# A nanobody against a Streptomyces carrier domain

A single tyrosine sits midway along a helix of the target, a carrier domain-containing protein from Streptomyces. On one side of it lies a mostly nonpolar stretch, and on the other a pair of arginines.

Target sequence: MQKNAGAEATTLPWLQTTVREVLQLAESEEVAARTLRELAATSLQTVGVQYRILRESAVQVEMSELIGDTTVAELAALIDGRRQSAA

Starting nanobody: QLQLVETGGGLVKPGGSLRLSCVVSGFTVGDPFMAWVRQAPGKELEWVSSIDQDYDATYYEDSVKGRFTISTDNAKNTLYLQMSSLKPEDTAVYYCARFDDTPHHGLVIHWGQGTQVTVSS

Here is the predicted structure of the unmutated complex.
Amino acid sequence: MQKNAGAEATTLPWLQTTVREVLQLAESEEVAARTLRELAATSLQTVGVQYRILRESAVQVEMSELIGDTTVAELAALIDGRRQSAA
Amino acid sequence: QLQLVETGGGLVKPGGSLRLSCVVSGFTVGDPFMAWVRQAPGKELEWVSSIDQDYDATYYEDSVKGRFTISTDNAKNTLYLQMSSLKPEDTAVYYCARFDDTPHHGLVIHWGQGTQVTVSS
């Protein structure tokens, strides 16, 4: 029972907004299918994203998960999965 | 005005230890999320370690895990970086940073002026 099945607030909408804000990208920038590296995030901007994820979701992600091959959409799914398995 | 002052740098031999301090003073608004970053000669700034006191979370760059420890002493408004097993590649200017998330301006990052760490035989 993945009760987040289209109910409402999923991670992806706010994560896309967060990435655009921290990386200072245009509001229209397509980010979901890209990695932070492909979006040219600096190390500090990546720390800023890590910070925002912790504050918005109470889920901890490692910097290696943000620097790697994970797209923004995949990161959102990872965050959602961790919220369900964390107590 | 917020001020961040790093101290504790110096010249140390490989394998040695140093403790960096970052004293925060002045009017401060924001979250207790702080970080250490460093800039080696001719290189870009790189993240070293972060701490979020509200979530009791600490984070370390892979090359410093097990050697560096980030901590705070809130009574002294001080962030620390305990460095051990130092290597020549740790040579850099080290900066502390404070991240403030504001409702109107988003994420604002405050920096100190840095402290030089030189690891050399």

Residues are numbered sequentially along each chain, not by an antibody scheme. Every structure here is computed, and every effect comes from comparing predicted interfaces rather than from measurement.

In the starting model, the binder's framework covers the target's Leu44, Val47 and Met63. Its CDR1 and CDR3 loops meet around the target's Tyr51, while its aspartates pair with the target's Arg52 and Arg55. Each mutation is made in the working design, the best binder so far, and judged against it.

## Around the target's Val47

S50G, in CDR2, leaves predicted binding about the same. The serine only grazes the target's Val47, and glycine makes no steady contact, although the binder's Tyr59 now rests against the target's Leu54. The serine side chain appears to contribute little in this setting, and the mutation is not kept.

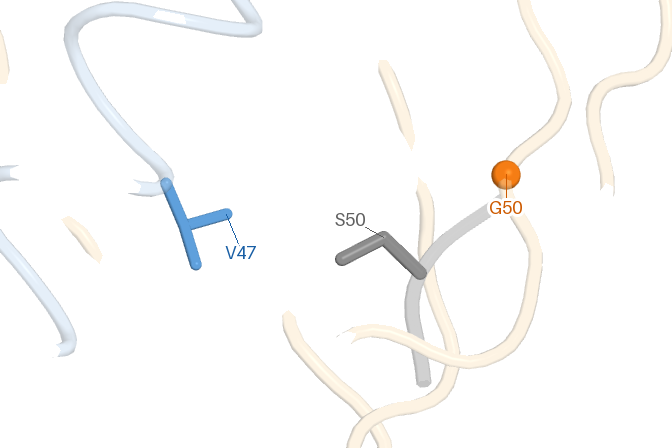
S50G beside the target's Val47, with the old side chain in gray, the new one in orange and target residues in blue. The close-ups each come from a single predicted structure, whose polar contacts are dashed; the discussion ignores those that don't recur across predictions.

F99E, in CDR3, is predicted to impair binding. Phenylalanine lies against the target's Val47 and Gly48, where the lack of a side chain leaves room for a ring to approach the helix. The mutant cannot be placed reliably, so its contacts are unknown, but burying a charge on this nonpolar patch would probably be costly. Phe99 stays.

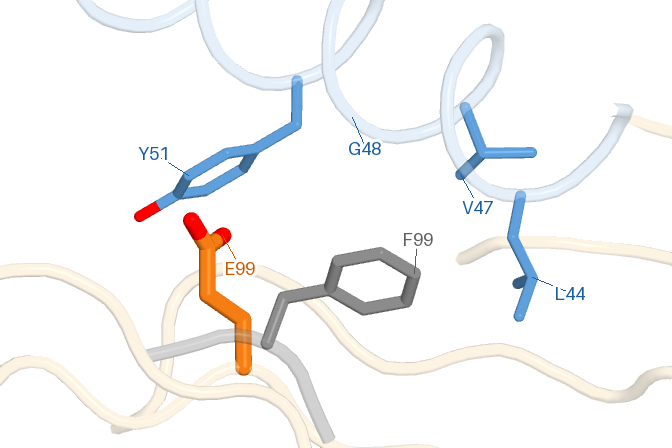
F99E laid onto the earlier design's pose, with the target's Leu44, Val47, Gly48 and Tyr51.

## The target's two arginines

With D52N in CDR2, predicted binding holds steady. Asparagine keeps the aspartate's contact with the target's Leu54 but, being neutral, gives up the salt bridge to the target's Arg55. The binder's Asp54 also loses its bridge to that arginine, while its Asp101 gains one. Neighbouring acids may be able to stand in for one another. The working design keeps Asp52.

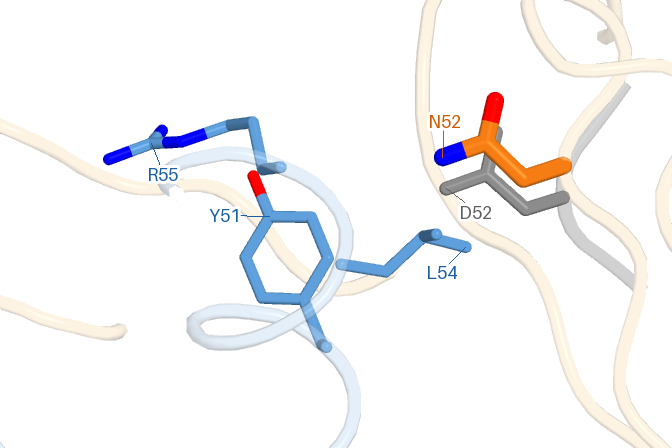
D52N with the target's Tyr51, Leu54 and Arg55.

D101E, in CDR3, makes no appreciable difference to the prediction and is set aside. Like aspartate, glutamate lies along the target's Arg52 and forms a salt bridge with it. The longer side chain also brings its charge near the target's Glu56, so the extra reach adds a possible repulsion and no new partner.

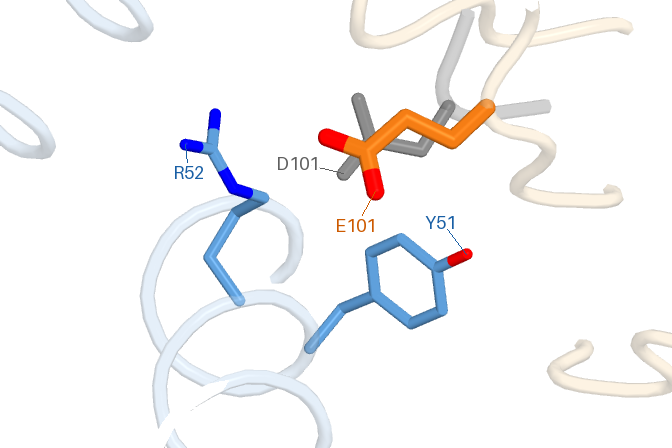
D101E with the target's Tyr51 and Arg52.

## CDR2 and the loop beyond the helix

Y55M is predicted to be about neutral. The binder's tyrosine spans the target's Leu54, Arg55 and Ala58, where the helix gives way to a loop, whereas methionine touches only Ala58. The ring's broader coverage seems dispensable here, but with nothing gained, Tyr55 remains.

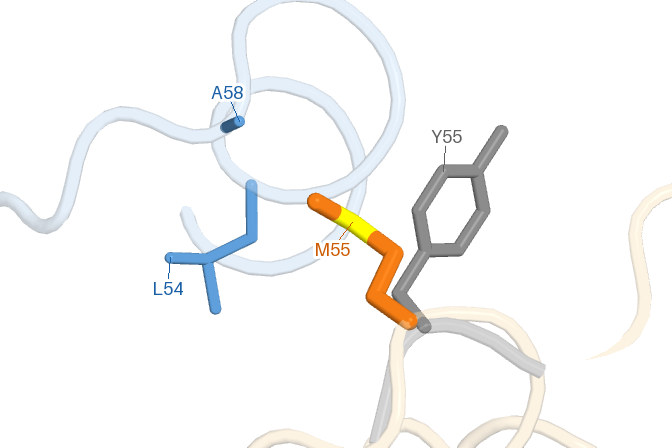
Y55M, with the old binder laid onto the new pose, near the target's Leu54 and Ala58.

Y59T brings neither a predicted gain nor a loss. Tyrosine brushes the target's Gln50, Leu54, Gln60, Val61 and Glu62. The smaller threonine settles against Gln60, and the binder's Lys65 gains a salt bridge with the target's Glu62. This looks like an even trade, and it is not carried forward.

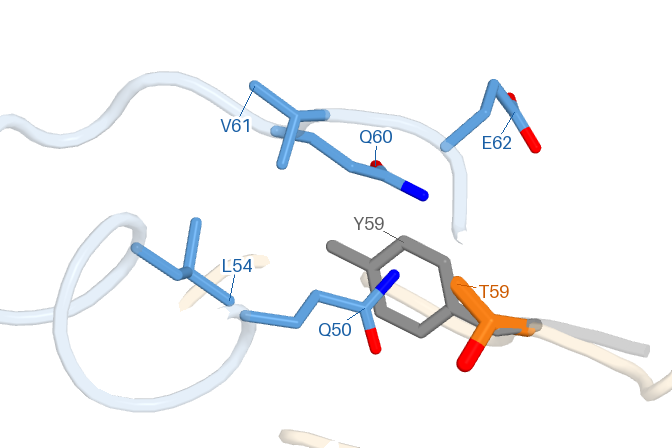
Y59T among the target's Gln50, Leu54, Gln60, Val61 and Glu62.

## The helix face around the target's Tyr51

F33V, in CDR1, leaves predicted binding essentially unchanged. Phenylalanine reaches both Val47 and Tyr51 of the target, a helical turn apart, while the shorter valine reaches only Tyr51. In this particular design, the remaining contacts apparently make up for the missing ring. Phe33 is retained.

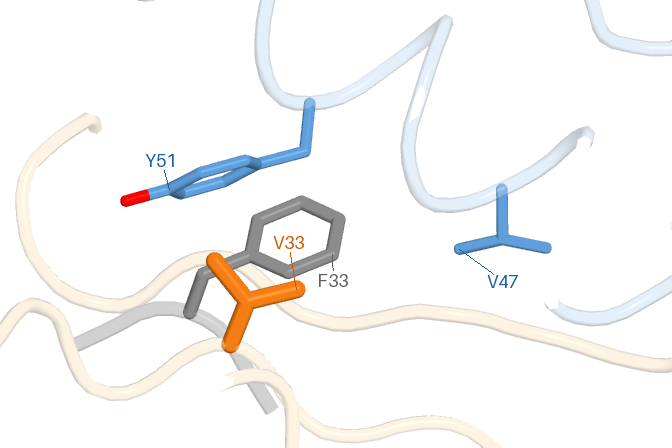
F33V with the target's Val47 and Tyr51.

The D101N mutant comes out level with the working design. It loses the salt bridge to the target's Arg52 but still lies against that residue, and it adds packing and a backbone hydrogen bond with the target's Tyr51. These contacts may offset the missing charge. As aspartate, glutamate and asparagine fare alike, the position seems tolerant, and Asp101 stays.

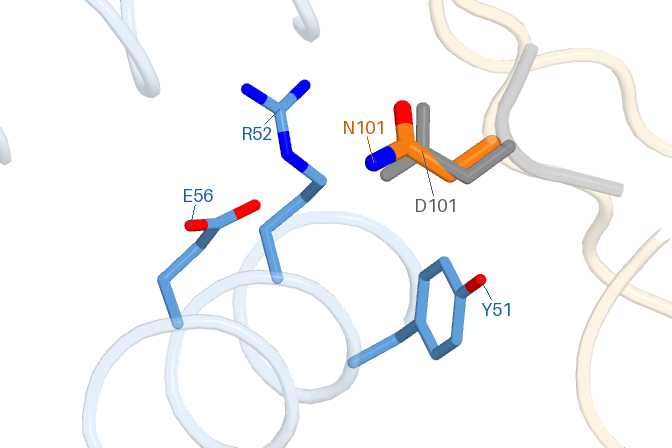
D101N with the target's Tyr51, Arg52 and Glu56.

G106L, in CDR3, gives a predicted gain. Glycine and leucine both merely skim the target's Arg52, so the contacts do not explain the result. One possibility is that leucine, which allows fewer backbone conformations, steadies the loop. Leu106 enters the working design.

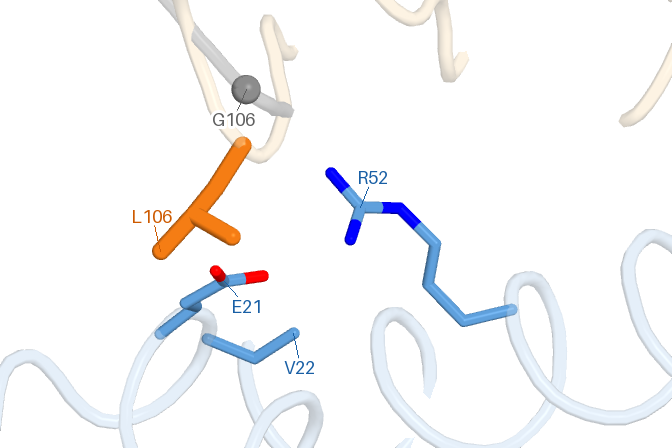
G106L with the target's Glu21, Val22 and Arg52.

Next door, L107I gives a predicted loss. Leucine rests on the target's Gly48 and Tyr51, and isoleucine touches those as well as the target's Val22 and Arg52. Touching more residues need not mean fitting better: isoleucine branches closer to the backbone, which may strain the loop or its seating on the helix. The binder keeps Leu107.

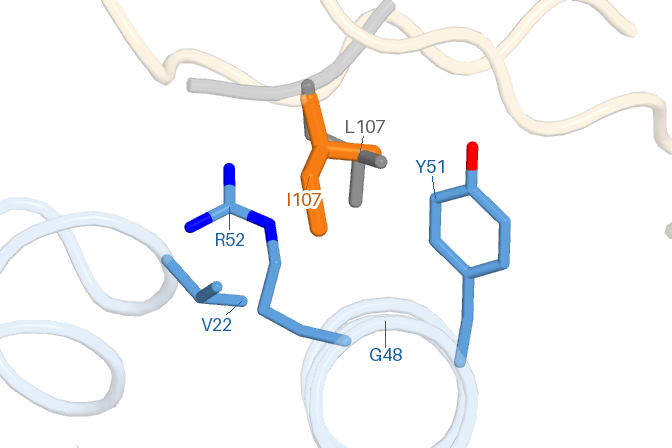
L107I with the target's Val22, Gly48, Tyr51 and Arg52.

S50M is predicted to impair binding severely and is discarded. In the working design, the serine lightly touches the target's Val47 and Gln50, and for the mutant no dependable binding arrangement emerges. Since glycine is tolerated here in the starting design, a plausible reading is that the space accepts small residues but cannot hold methionine.

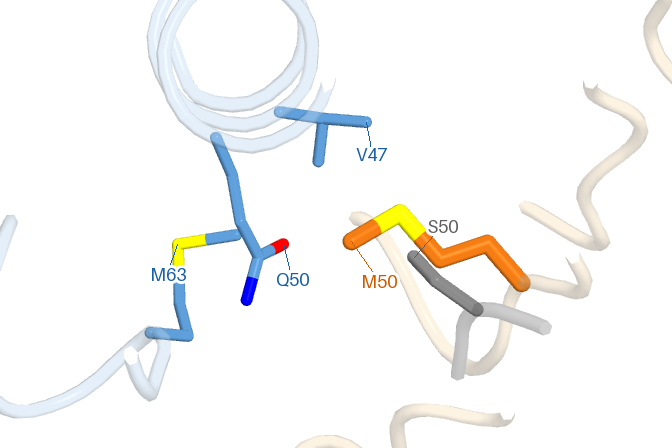
S50M with the target's Val47, Gln50 and Met63.

## The binder's loops beside the arginines

H105G, in CDR3, produces a large predicted gain. Histidine makes only glancing contact with the target's Arg52, whereas glycine forms a backbone hydrogen bond with it. Elsewhere, the binder's Phe33 meets the target's Gln50, its Ser50 hydrogen-bonds to that glutamine, and its Leu45 reaches the target's Leu44. Its Asp54 loses the salt bridge to the target's Arg55.

Glycine's small size and flexibility may let the main chain approach the arginine and the whole binder settle differently. Gly105 joins Leu106 in the working design.

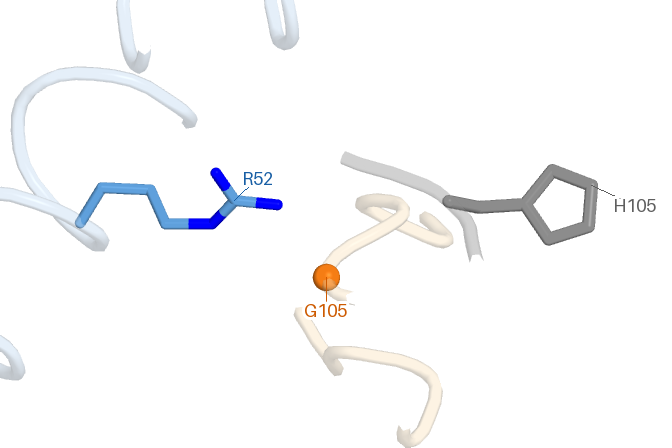
H105G, with the old binder laid onto the new pose, beside the target's Arg52.

D54E, in CDR2, results in a predicted loss. Aspartate now scarcely reaches the target's Arg55, while glutamate lies against it and forms a salt bridge. The binder's Val37 and Trp111 also gain contact with the target's Leu44, and its Tyr59 hydrogen-bonds to the target's Gln60.

In exchange, the binder's Phe33 leaves the target's Gln50 and Leu54, and its Ser50 loses the hydrogen bond to Gln50. The new bridge may come at the price of a poorer fit at the centre. Asp54 stays.

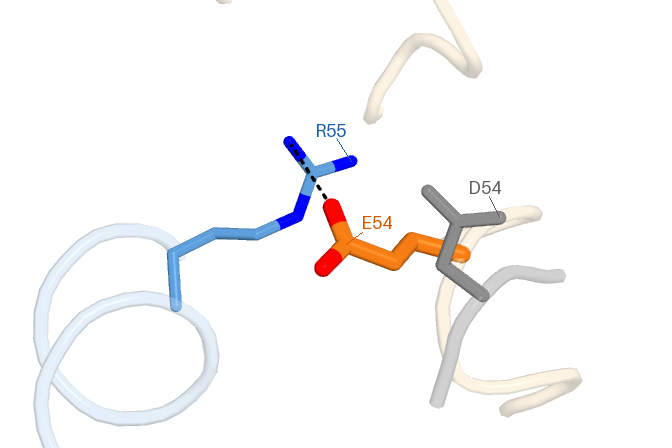
D54E with the target's Arg55.

T102D, in CDR3, is predicted to impair binding and is not kept. Neither residue has a lasting contact with the target. The binder's Asp54 regains its bridge to the target's Arg55, its Trp111 meets the target's Leu44, and a backbone hydrogen bond to the target's Ser43 passes from the binder's Leu45 to its Trp47. The binder's Phe33 and Ser50 both let go of the target's Gln50. These mixed, indirect shifts offer no clear cause.

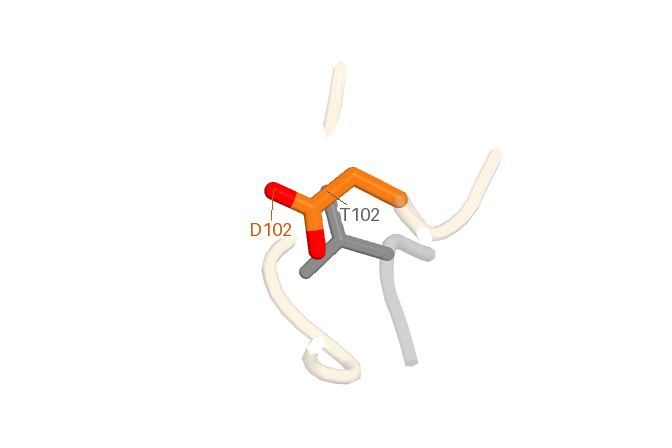
T102D, with no target residue close enough to be drawn.

P32Y, in CDR1, is predicted to improve binding. Proline and tyrosine alike only brush the target's Arg55. Elsewhere, the binder's Val37 meets the target's Leu44, its Asp56 gains a backbone hydrogen bond to the target's Gln60, and its Trp47 takes over from its Leu45 in bonding to the target's Ser43.

The binder's Phe33 and Ser50 again release the target's Gln50, so that change alone is unlikely to explain the preceding losses. Replacing a rigid proline may help indirectly, by letting CDR1 relax. Tyr32 is carried forward.

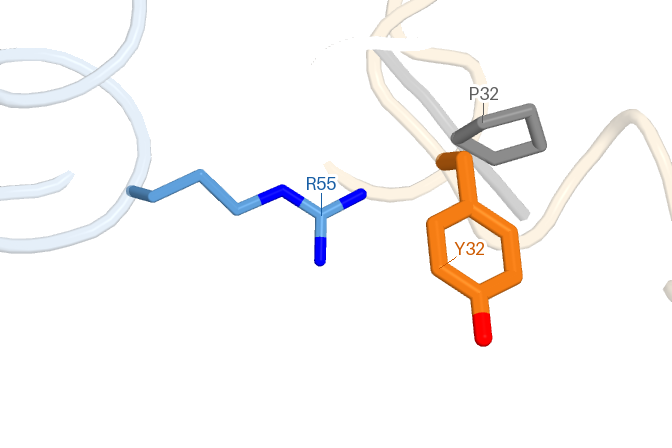
P32Y beside the target's Arg55.

## The centre and rim of the interface

F33V, made in this working design, causes a large predicted loss. The ring now spans the target's Val47, Tyr51 and Leu54, and valine retains only Tyr51. The binder's Asp31 and Trp47 lose their backbone hydrogen bonds to the target's Arg55 and Ser43, respectively, and its Val37 leaves the target's Leu44. A new salt bridge from the binder's Lys65 to the target's Glu62 apparently cannot compensate.

The same mutation is neutral in the starting design, which suggests that the interface has come to rely on the ring. Phe33 stays.

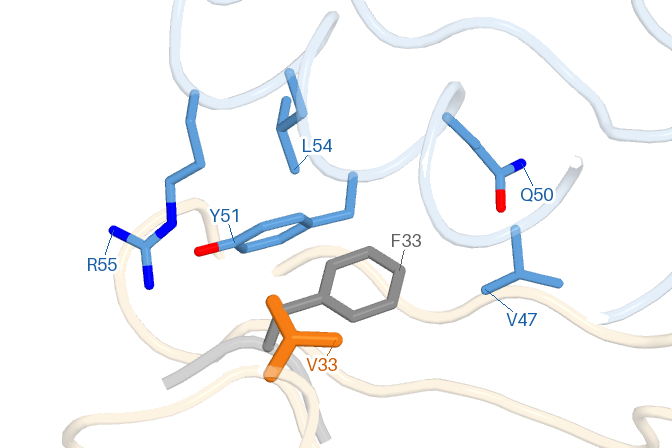
F33V with the target's Val47, Gln50, Tyr51, Leu54 and Arg55.

T102D, now alongside the binder's Tyr32, leaves predicted binding about where it was and is not adopted. Again, neither threonine nor aspartate holds a contact with the target. Its effect seems to depend on the surrounding design, in a way the contacts do not reveal.

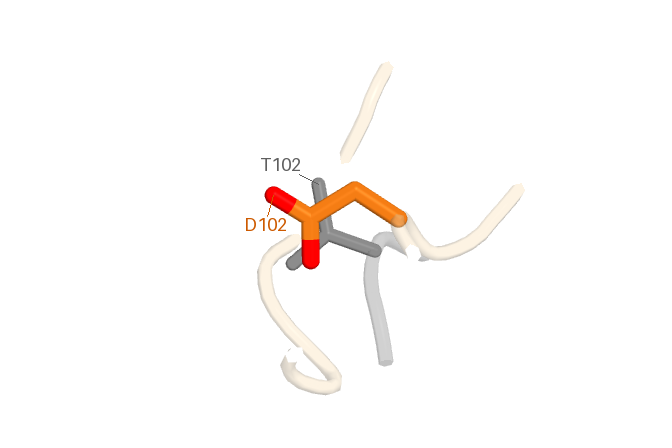
T102D in CDR3, with no target residue near enough to show.

## What the target wants from a binder

The best design overall carries P32Y, H105G and G106L. It shows a large predicted gain over the start, and its interface is modelled with confidence.

Final nanobody: QLQLVETGGGLVKPGGSLRLSCVVSGFTVGDYFMAWVRQAPGKELEWVSSIDQDYDATYYEDSVKGRFTISTDNAKNTLYLQMSSLKPEDTAVYYCARFDDTPHGLLVIHWGQGTQVTVSS

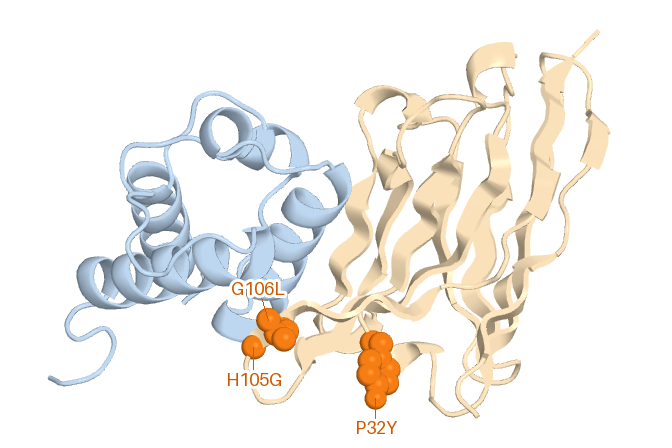
The whole final complex, with the target in pale blue, the binder in pale orange and the side chains that differ from the start as orange spheres.

The predictions favor a nonpolar core over the target's Val47, Gly48, Tyr51 and Leu54, built from the binder's aromatic Phe33 and Phe99 and its Leu107. Hydrophobic framework residues extend this core: Val37, Leu45 and Trp111 cover the target's Leu44, and Trp47 covers the target's Val47 and Met63.

Around the core, the models place polar partners by the arginines. The binder's Asp52 and Asp54 pair with the target's Arg55, and its Asp101 with the target's Arg52, though the starting binder tolerates asparagine at either 52 or 101. CDR2 also lines the loop at the target's Gln60, with some latitude at binder positions 55 and 59.

In the binder's loops, the predictions favor glycine at 105 for its backbone approach to the target's Arg52, together with leucine at 106 and tyrosine at 32, both possibly acting through loop shape. They disfavor glutamate at binder positions 99 and 54, a bulky residue at 50, isoleucine at 107 and, once the loops are adjusted, shrinking Phe33 to valine. Aspartate at 102 offers no predicted benefit.